The starting design was a 119-residue nanobody directed at a stress-response A/B barrel domain-containing protein from an Actinomycetota bacterium.

Target sequence: MLEHVVLFRLPPGQLAGLDGFISALKQFLGECGDIVESRVVGDLGLRAANDRAYHVMAVIRFEDAASFLDYVGSEAHQTFLRDVIRARNVALAGIQVPSKTLEC

Starting nanobody: QVQLVESGGGLVQAGGSLRLSCAASGSSISDYIPGWYRQAPGKQRELVAAILFNGDLIYADSVKGRFTISRDNAKNTVYLQMNSLKPGDTAVYYCNLLGTTGEYSERYWGQGTQVTVSS

Residues are numbered sequentially along each chain, without an antibody numbering scheme. Every structure and outcome here was computed, and none was measured.

The nanobody sat mainly against a helical part of the target. Its I33 (CDR1) and L52 (CDR2) rested on target L69, while I58 (CDR2) and framework L47 covered target A66, with I58 also reaching A65. CDR3 ran from target L69 and V72 across to R86 and the strand residue L92. Each variant added one mutation to the best design so far, the incumbent, and was compared with it.

## Variant 1: position 104

The first mutation was Y to L at position 104 in CDR3, where the tyrosine lay against target R86. It was predicted to be very harmful, and the starting design stayed. The variant could not be placed on the target with confidence. An aromatic ring offers arginine a broad, flat surface, which leucine probably could not replace.

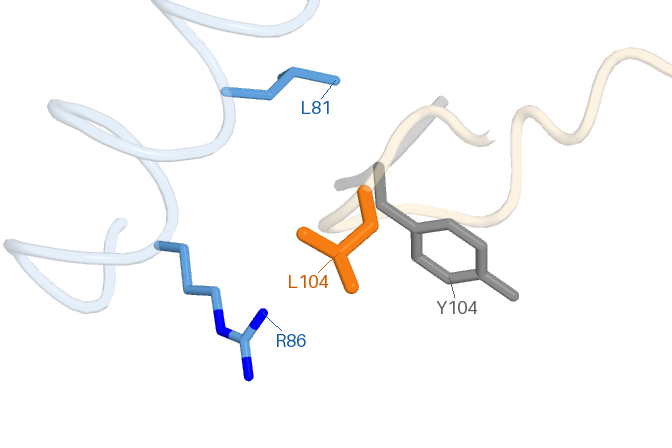
Y to L at position 104 near target L81 and R86, with the old side chain gray, the new one orange and target residues blue. Dashes in these pictures mark polar contacts in a single prediction; a bond that most other predictions lack is treated as absent in the text.

## Variant 2: position 103

Next came E to Y at position 103, also in CDR3. The glutamate touched target L92, and its backbone hydrogen-bonded to target R86. The modelled interface improved, making this variant the incumbent. Y103 kept both interactions, added contact with target I85 and A91, and hydrogen-bonded to the backbone of L92. Tyrosine seems to suit this spot by combining a ring for the nonpolar surface with a polar tip for the backbone.

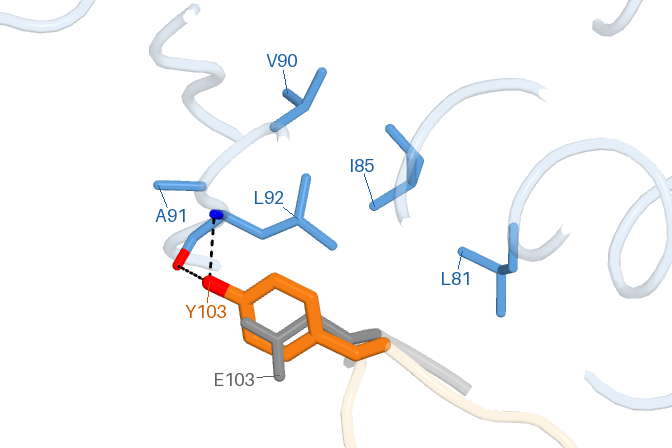
E to Y at position 103, with target L81, I85, V90, A91 and L92.

## Variant 3: position 103

Y to V at position 103 replaced the ring that lay against target I85, A91 and L92. The result was inferior by the score, so tyrosine stayed. Valine touched I85, R86 and L92 and held the backbone bond to R86, but lost A91 and the hydrogen bond to L92. Nonpolar contact alone was apparently not enough.

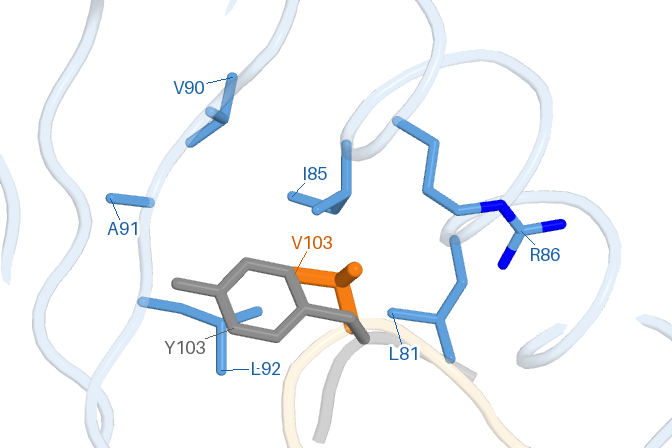
Y to V at position 103, with target L81, I85, R86, V90, A91 and L92.

## Variant 4: position 105

In CDR3, S to N at position 105 altered a residue that touched target V72 and hydrogen-bonded to its backbone. The predicted effect was strongly negative, and the mutation was dropped. No reliable binding arrangement emerged. Asparagine can also form hydrogen bonds, but it may be too large to do so this close to the helix.

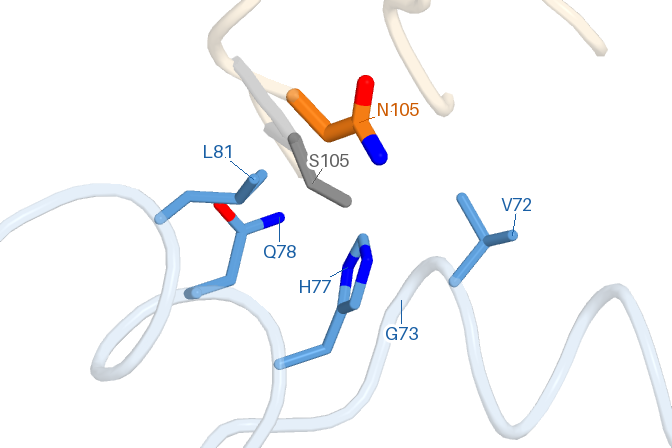
S to N at position 105, with target V72, G73, H77, Q78 and L81.

## Variant 5: position 103

Y to G at position 103 removed the side chain that met target I85, A91 and L92. This was predicted to diminish binding, and the incumbent stood. Only the backbone bond to target R86 remained, which suggests that the tyrosine side chain contributed in its own right.

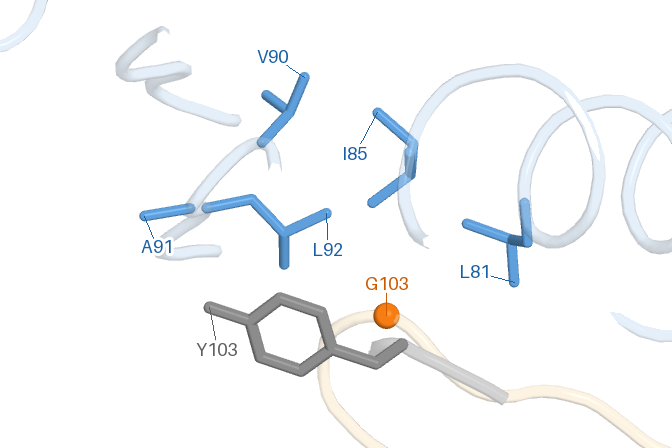
Y to G at position 103, with target L81, I85, V90, A91 and L92.

## Variant 6: position 103

With Y to W at position 103, a larger aromatic group took over from the tyrosine that hydrogen-bonded to target R86 and L92. The modelled interface deteriorated sharply, and tyrosine was retained. Tryptophan touched target V90 and A91 but lost I85, L92 and the hydrogen bonds. Its bulk probably pushed this part of the loop out of place.

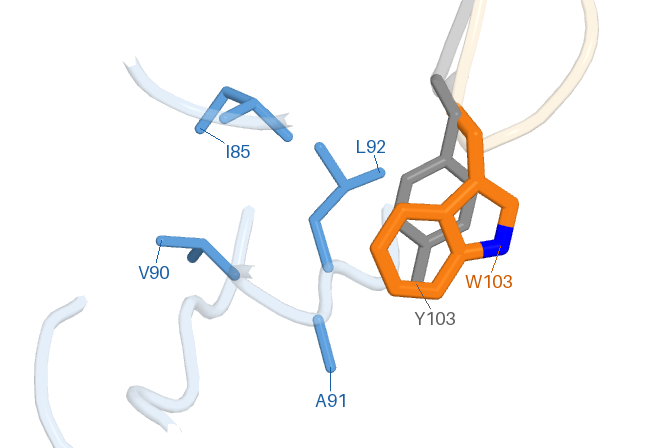
Y to W at position 103, with target I85, V90, A91 and L92.

## Variant 7: position 103

Y to D at position 103 put an acidic residue where the ring had covered target I85, A91 and L92. The mutation was predicted to be harmful and was not kept. Aspartate touched only L92, and even the backbone bond to R86 disappeared. A short, charged side chain is likely a poor match for this largely nonpolar patch.

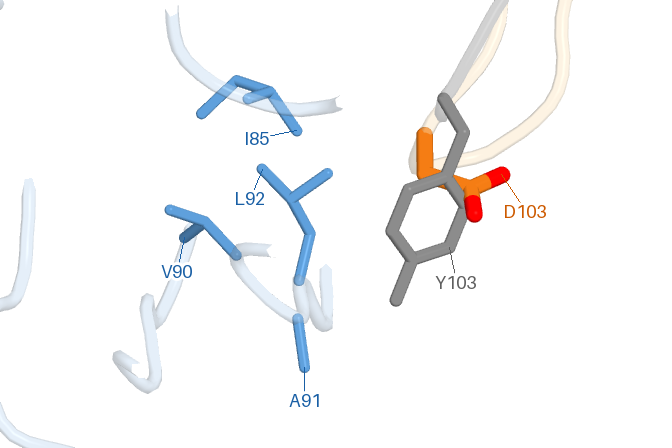
Y to D at position 103, with target I85, V90, A91 and L92.

## Variant 8: position 98

The leucine changed by L to G at position 98, in CDR3, rested on target L69 and V72. This variant was far inferior by the score and was set aside. Its position on the target became uncertain. Glycine may have left a hollow in the hydrophobic contact, loosened the base of the loop, or both.

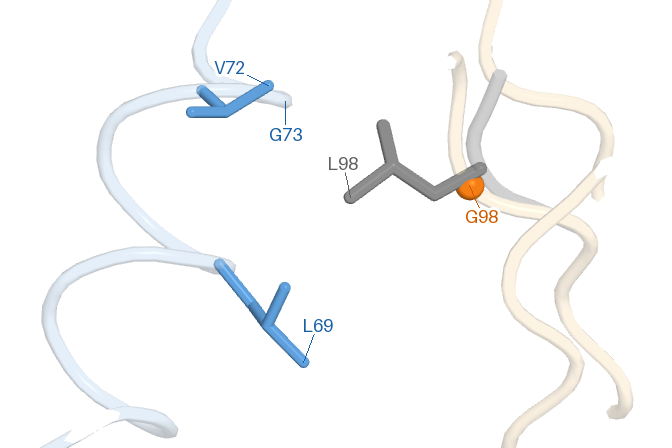
L to G at position 98, with the variant laid onto the earlier design's pose beside target L69, V72 and G73.

## Variant 9: position 102

G to S at position 102 added a side chain where CDR3 only grazed target L81 and L92. The predicted effect was neutral, so glycine remained. Serine made contact with L92, while the nanobody's L98 lost touch with target V72. The gain and loss may have offset each other.

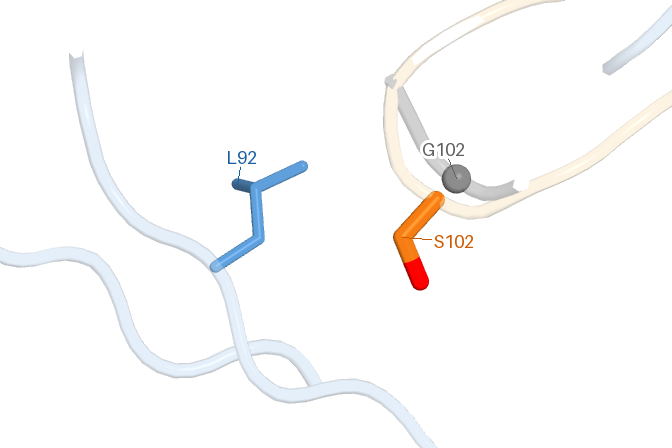
G to S at position 102, with target L92.

## Variant 10: position 56

D to G at position 56 changed a CDR2 residue with no consistent target contact. It was predicted to be harmless, though no better, and was not adopted. Glycine made no lasting contact either. The nanobody's L52 slipped away from target L69, apparently at little cost.

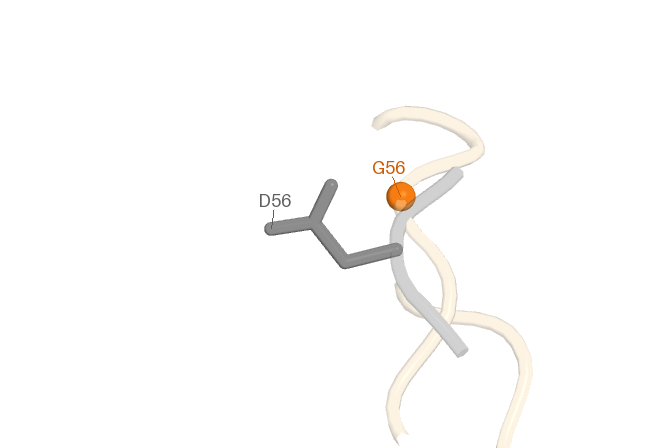
D to G at position 56, with no target residue close enough to draw.

## Variant 11: position 103

Y to R at position 103 exchanged the tyrosine on target I85, A91 and L92 for a long, basic residue. The two designs were about level by the score, and the incumbent held. Arginine touched I85 and L92, preserved the backbone bond to R86, and hydrogen-bonded to the backbone of target V90 instead of L92. Like tyrosine, it has a nonpolar stem and a hydrogen-bond donor at the end, which may matter more here than a ring.

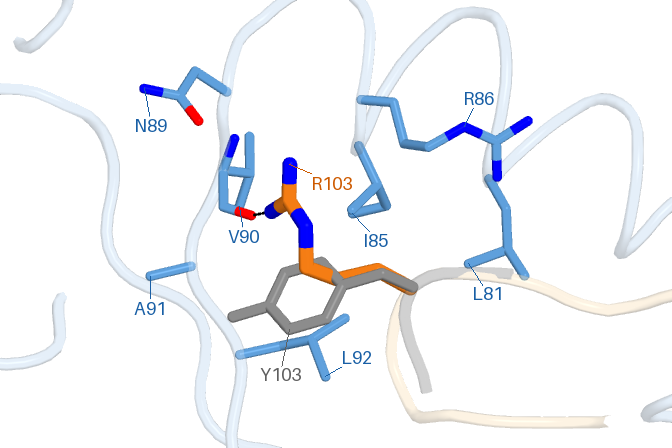
Y to R at position 103, with target L81, I85, R86, N89, V90, A91 and L92.

## Variant 12: position 102

G to V at position 102 placed a branched side chain where glycine had brushed target L81 and L92. The modelled interface was rated much the same, and glycine stayed. As with serine, the new residue met L92 while the nanobody's L98 lost target V72. Making a short side chain hydrophobic seemed to add little.

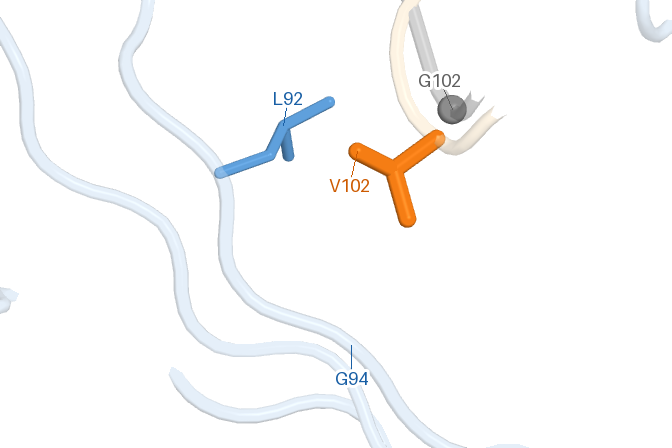
G to V at position 102, with target L92 and G94.

## Variant 13: position 102

G to M at position 102 gave the same glycine, faintly in contact with target L81 and L92, a long, flexible side chain. This was predicted to boost binding, and the variant became the incumbent. Methionine reached target H4, V6, L92 and G94, all on strands, although the nanobody's L98 again lost V72. Reach is the likely explanation, since serine and valine had got no further than L92.

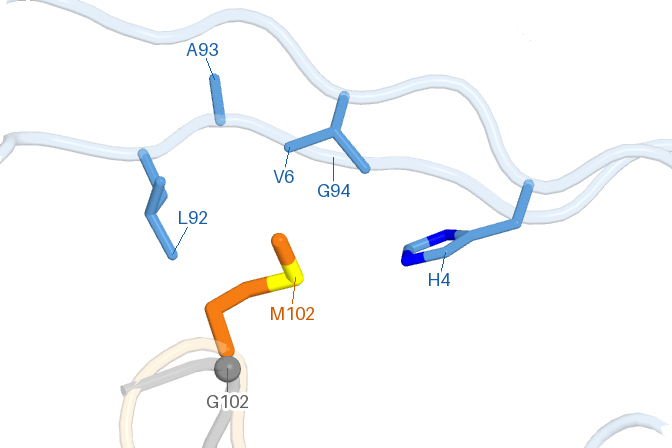
G to M at position 102, with target H4, V6, L92, A93 and G94.

## Variant 14: position 100

T to I at position 100 altered a CDR3 residue resting on target V72. The predicted effect was negative, so threonine was kept. Isoleucine still touched V72, but the nanobody's M102 lost target H4 and V6. The larger residue may have shifted the loop and drawn methionine away from the strands.

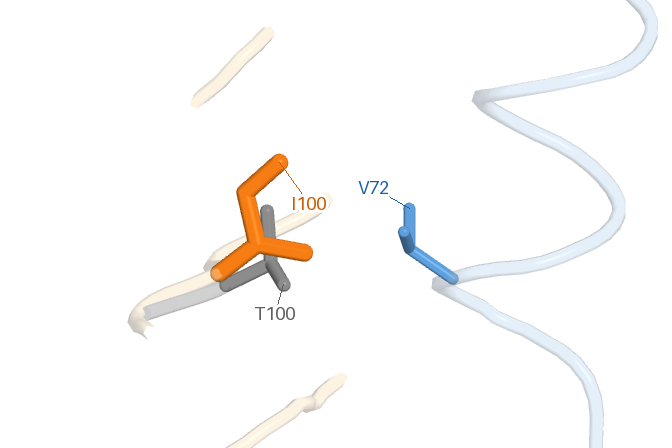
T to I at position 100, with target V72.

## Variant 15: position 106

E to I at position 106 replaced a CDR3 glutamate that only skimmed target Q78. Predicted binding was essentially unchanged, and the mutation was left out. Isoleucine was just as marginal a neighbor of Q78, suggesting that neither side chain did much at the interface.

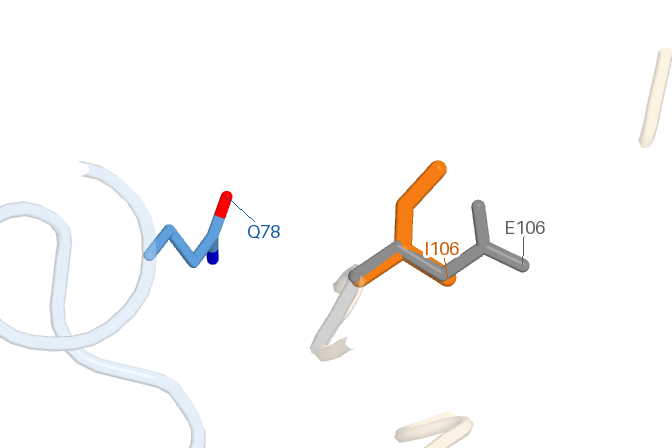
E to I at position 106, with target Q78.

## Variant 16: position 53

F to Y at position 53 added a hydroxyl to a CDR2 ring that had no persistent contact with the target. The mutation was predicted to be helpful and joined the incumbent. Tyrosine had no persistent contact either, so the contacts do not explain the gain.

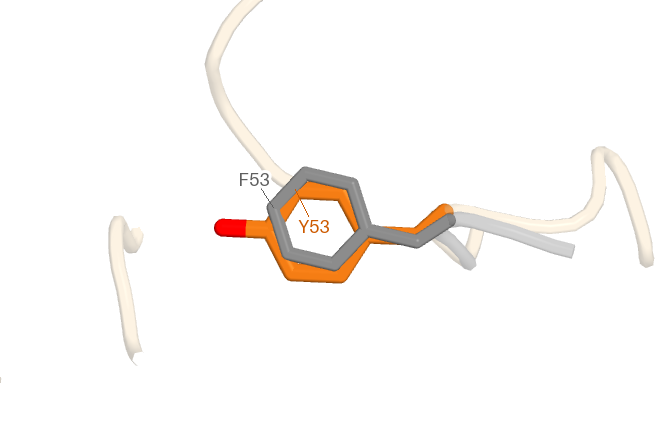
F to Y at position 53, with no target residue close enough to draw.

## Variant 17: position 107

R to T at position 107 shortened a CDR3 residue that hydrogen-bonded to the backbone of target L69. This was predicted to diminish binding greatly, and arginine stayed. The variant had no dependable placement on the target. Threonine was probably too short to make the same bond.

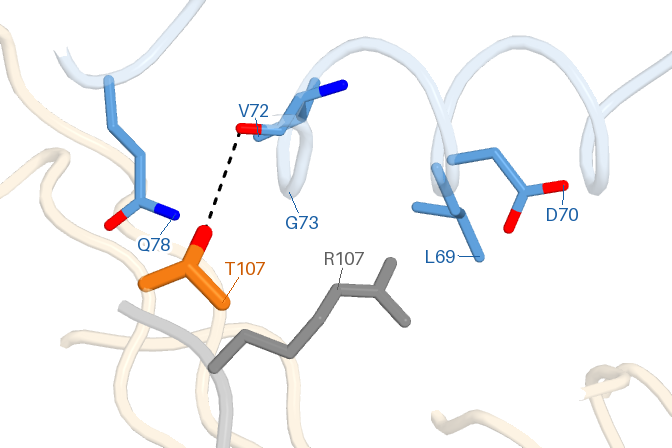
R to T at position 107, with target L69, D70, V72, G73 and Q78.

## The final design

The best design was variant 16, which carried E to Y at position 103, G to M at position 102 and F to Y at position 53.

Final nanobody: QVQLVESGGGLVQAGGSLRLSCAASGSSISDYIPGWYRQAPGKQRELVAAILYNGDLIYADSVKGRFTISRDNAKNTVYLQMNSLKPGDTAVYYCNLLGTTMYYSERYWGQGTQVTVSS

It was far superior to the start by the score, and its interface was predicted with confidence. That interface also included a hydrogen bond from framework Y37 to target D70.

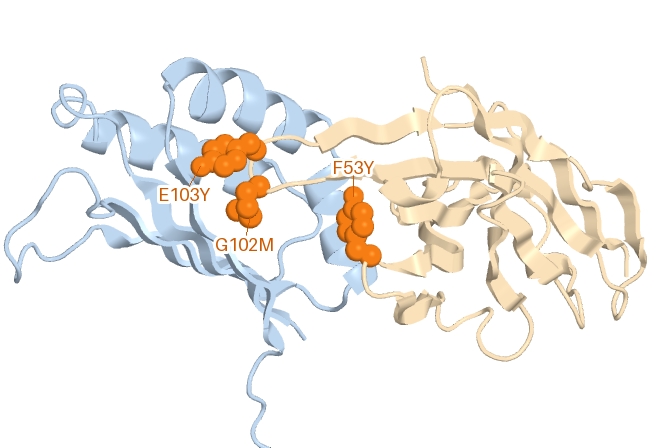
The final complex, with the target pale blue, the nanobody pale orange and the side chains that differ from the start as orange spheres.

The predictions favor a binder that holds the target's helices while reaching onto its strands. Around target A65, A66 and L69, that meant hydrophobic cover from I33, L47, L52, I58 and L98, though only L98 of these was mutated. Preferred alongside them were a small serine at 105 and a long arginine at 107, bonding to the backbone of target V72 and L69, and tyrosine at 104 against target R86.

Toward the strands, the models favor a long, flexible, nonpolar residue at 102 to reach target H4, V6, L92 and G94. At 103 they favor tyrosine or arginine, which can lie along target I85 and L92 and still bond to the target's backbone. Tyrosine at 53 was preferred for reasons that remain unclear.

The changes they argue against are tryptophan or short residues at 103, enlarging T100 or S105, and cutting back L98, Y104 or R107.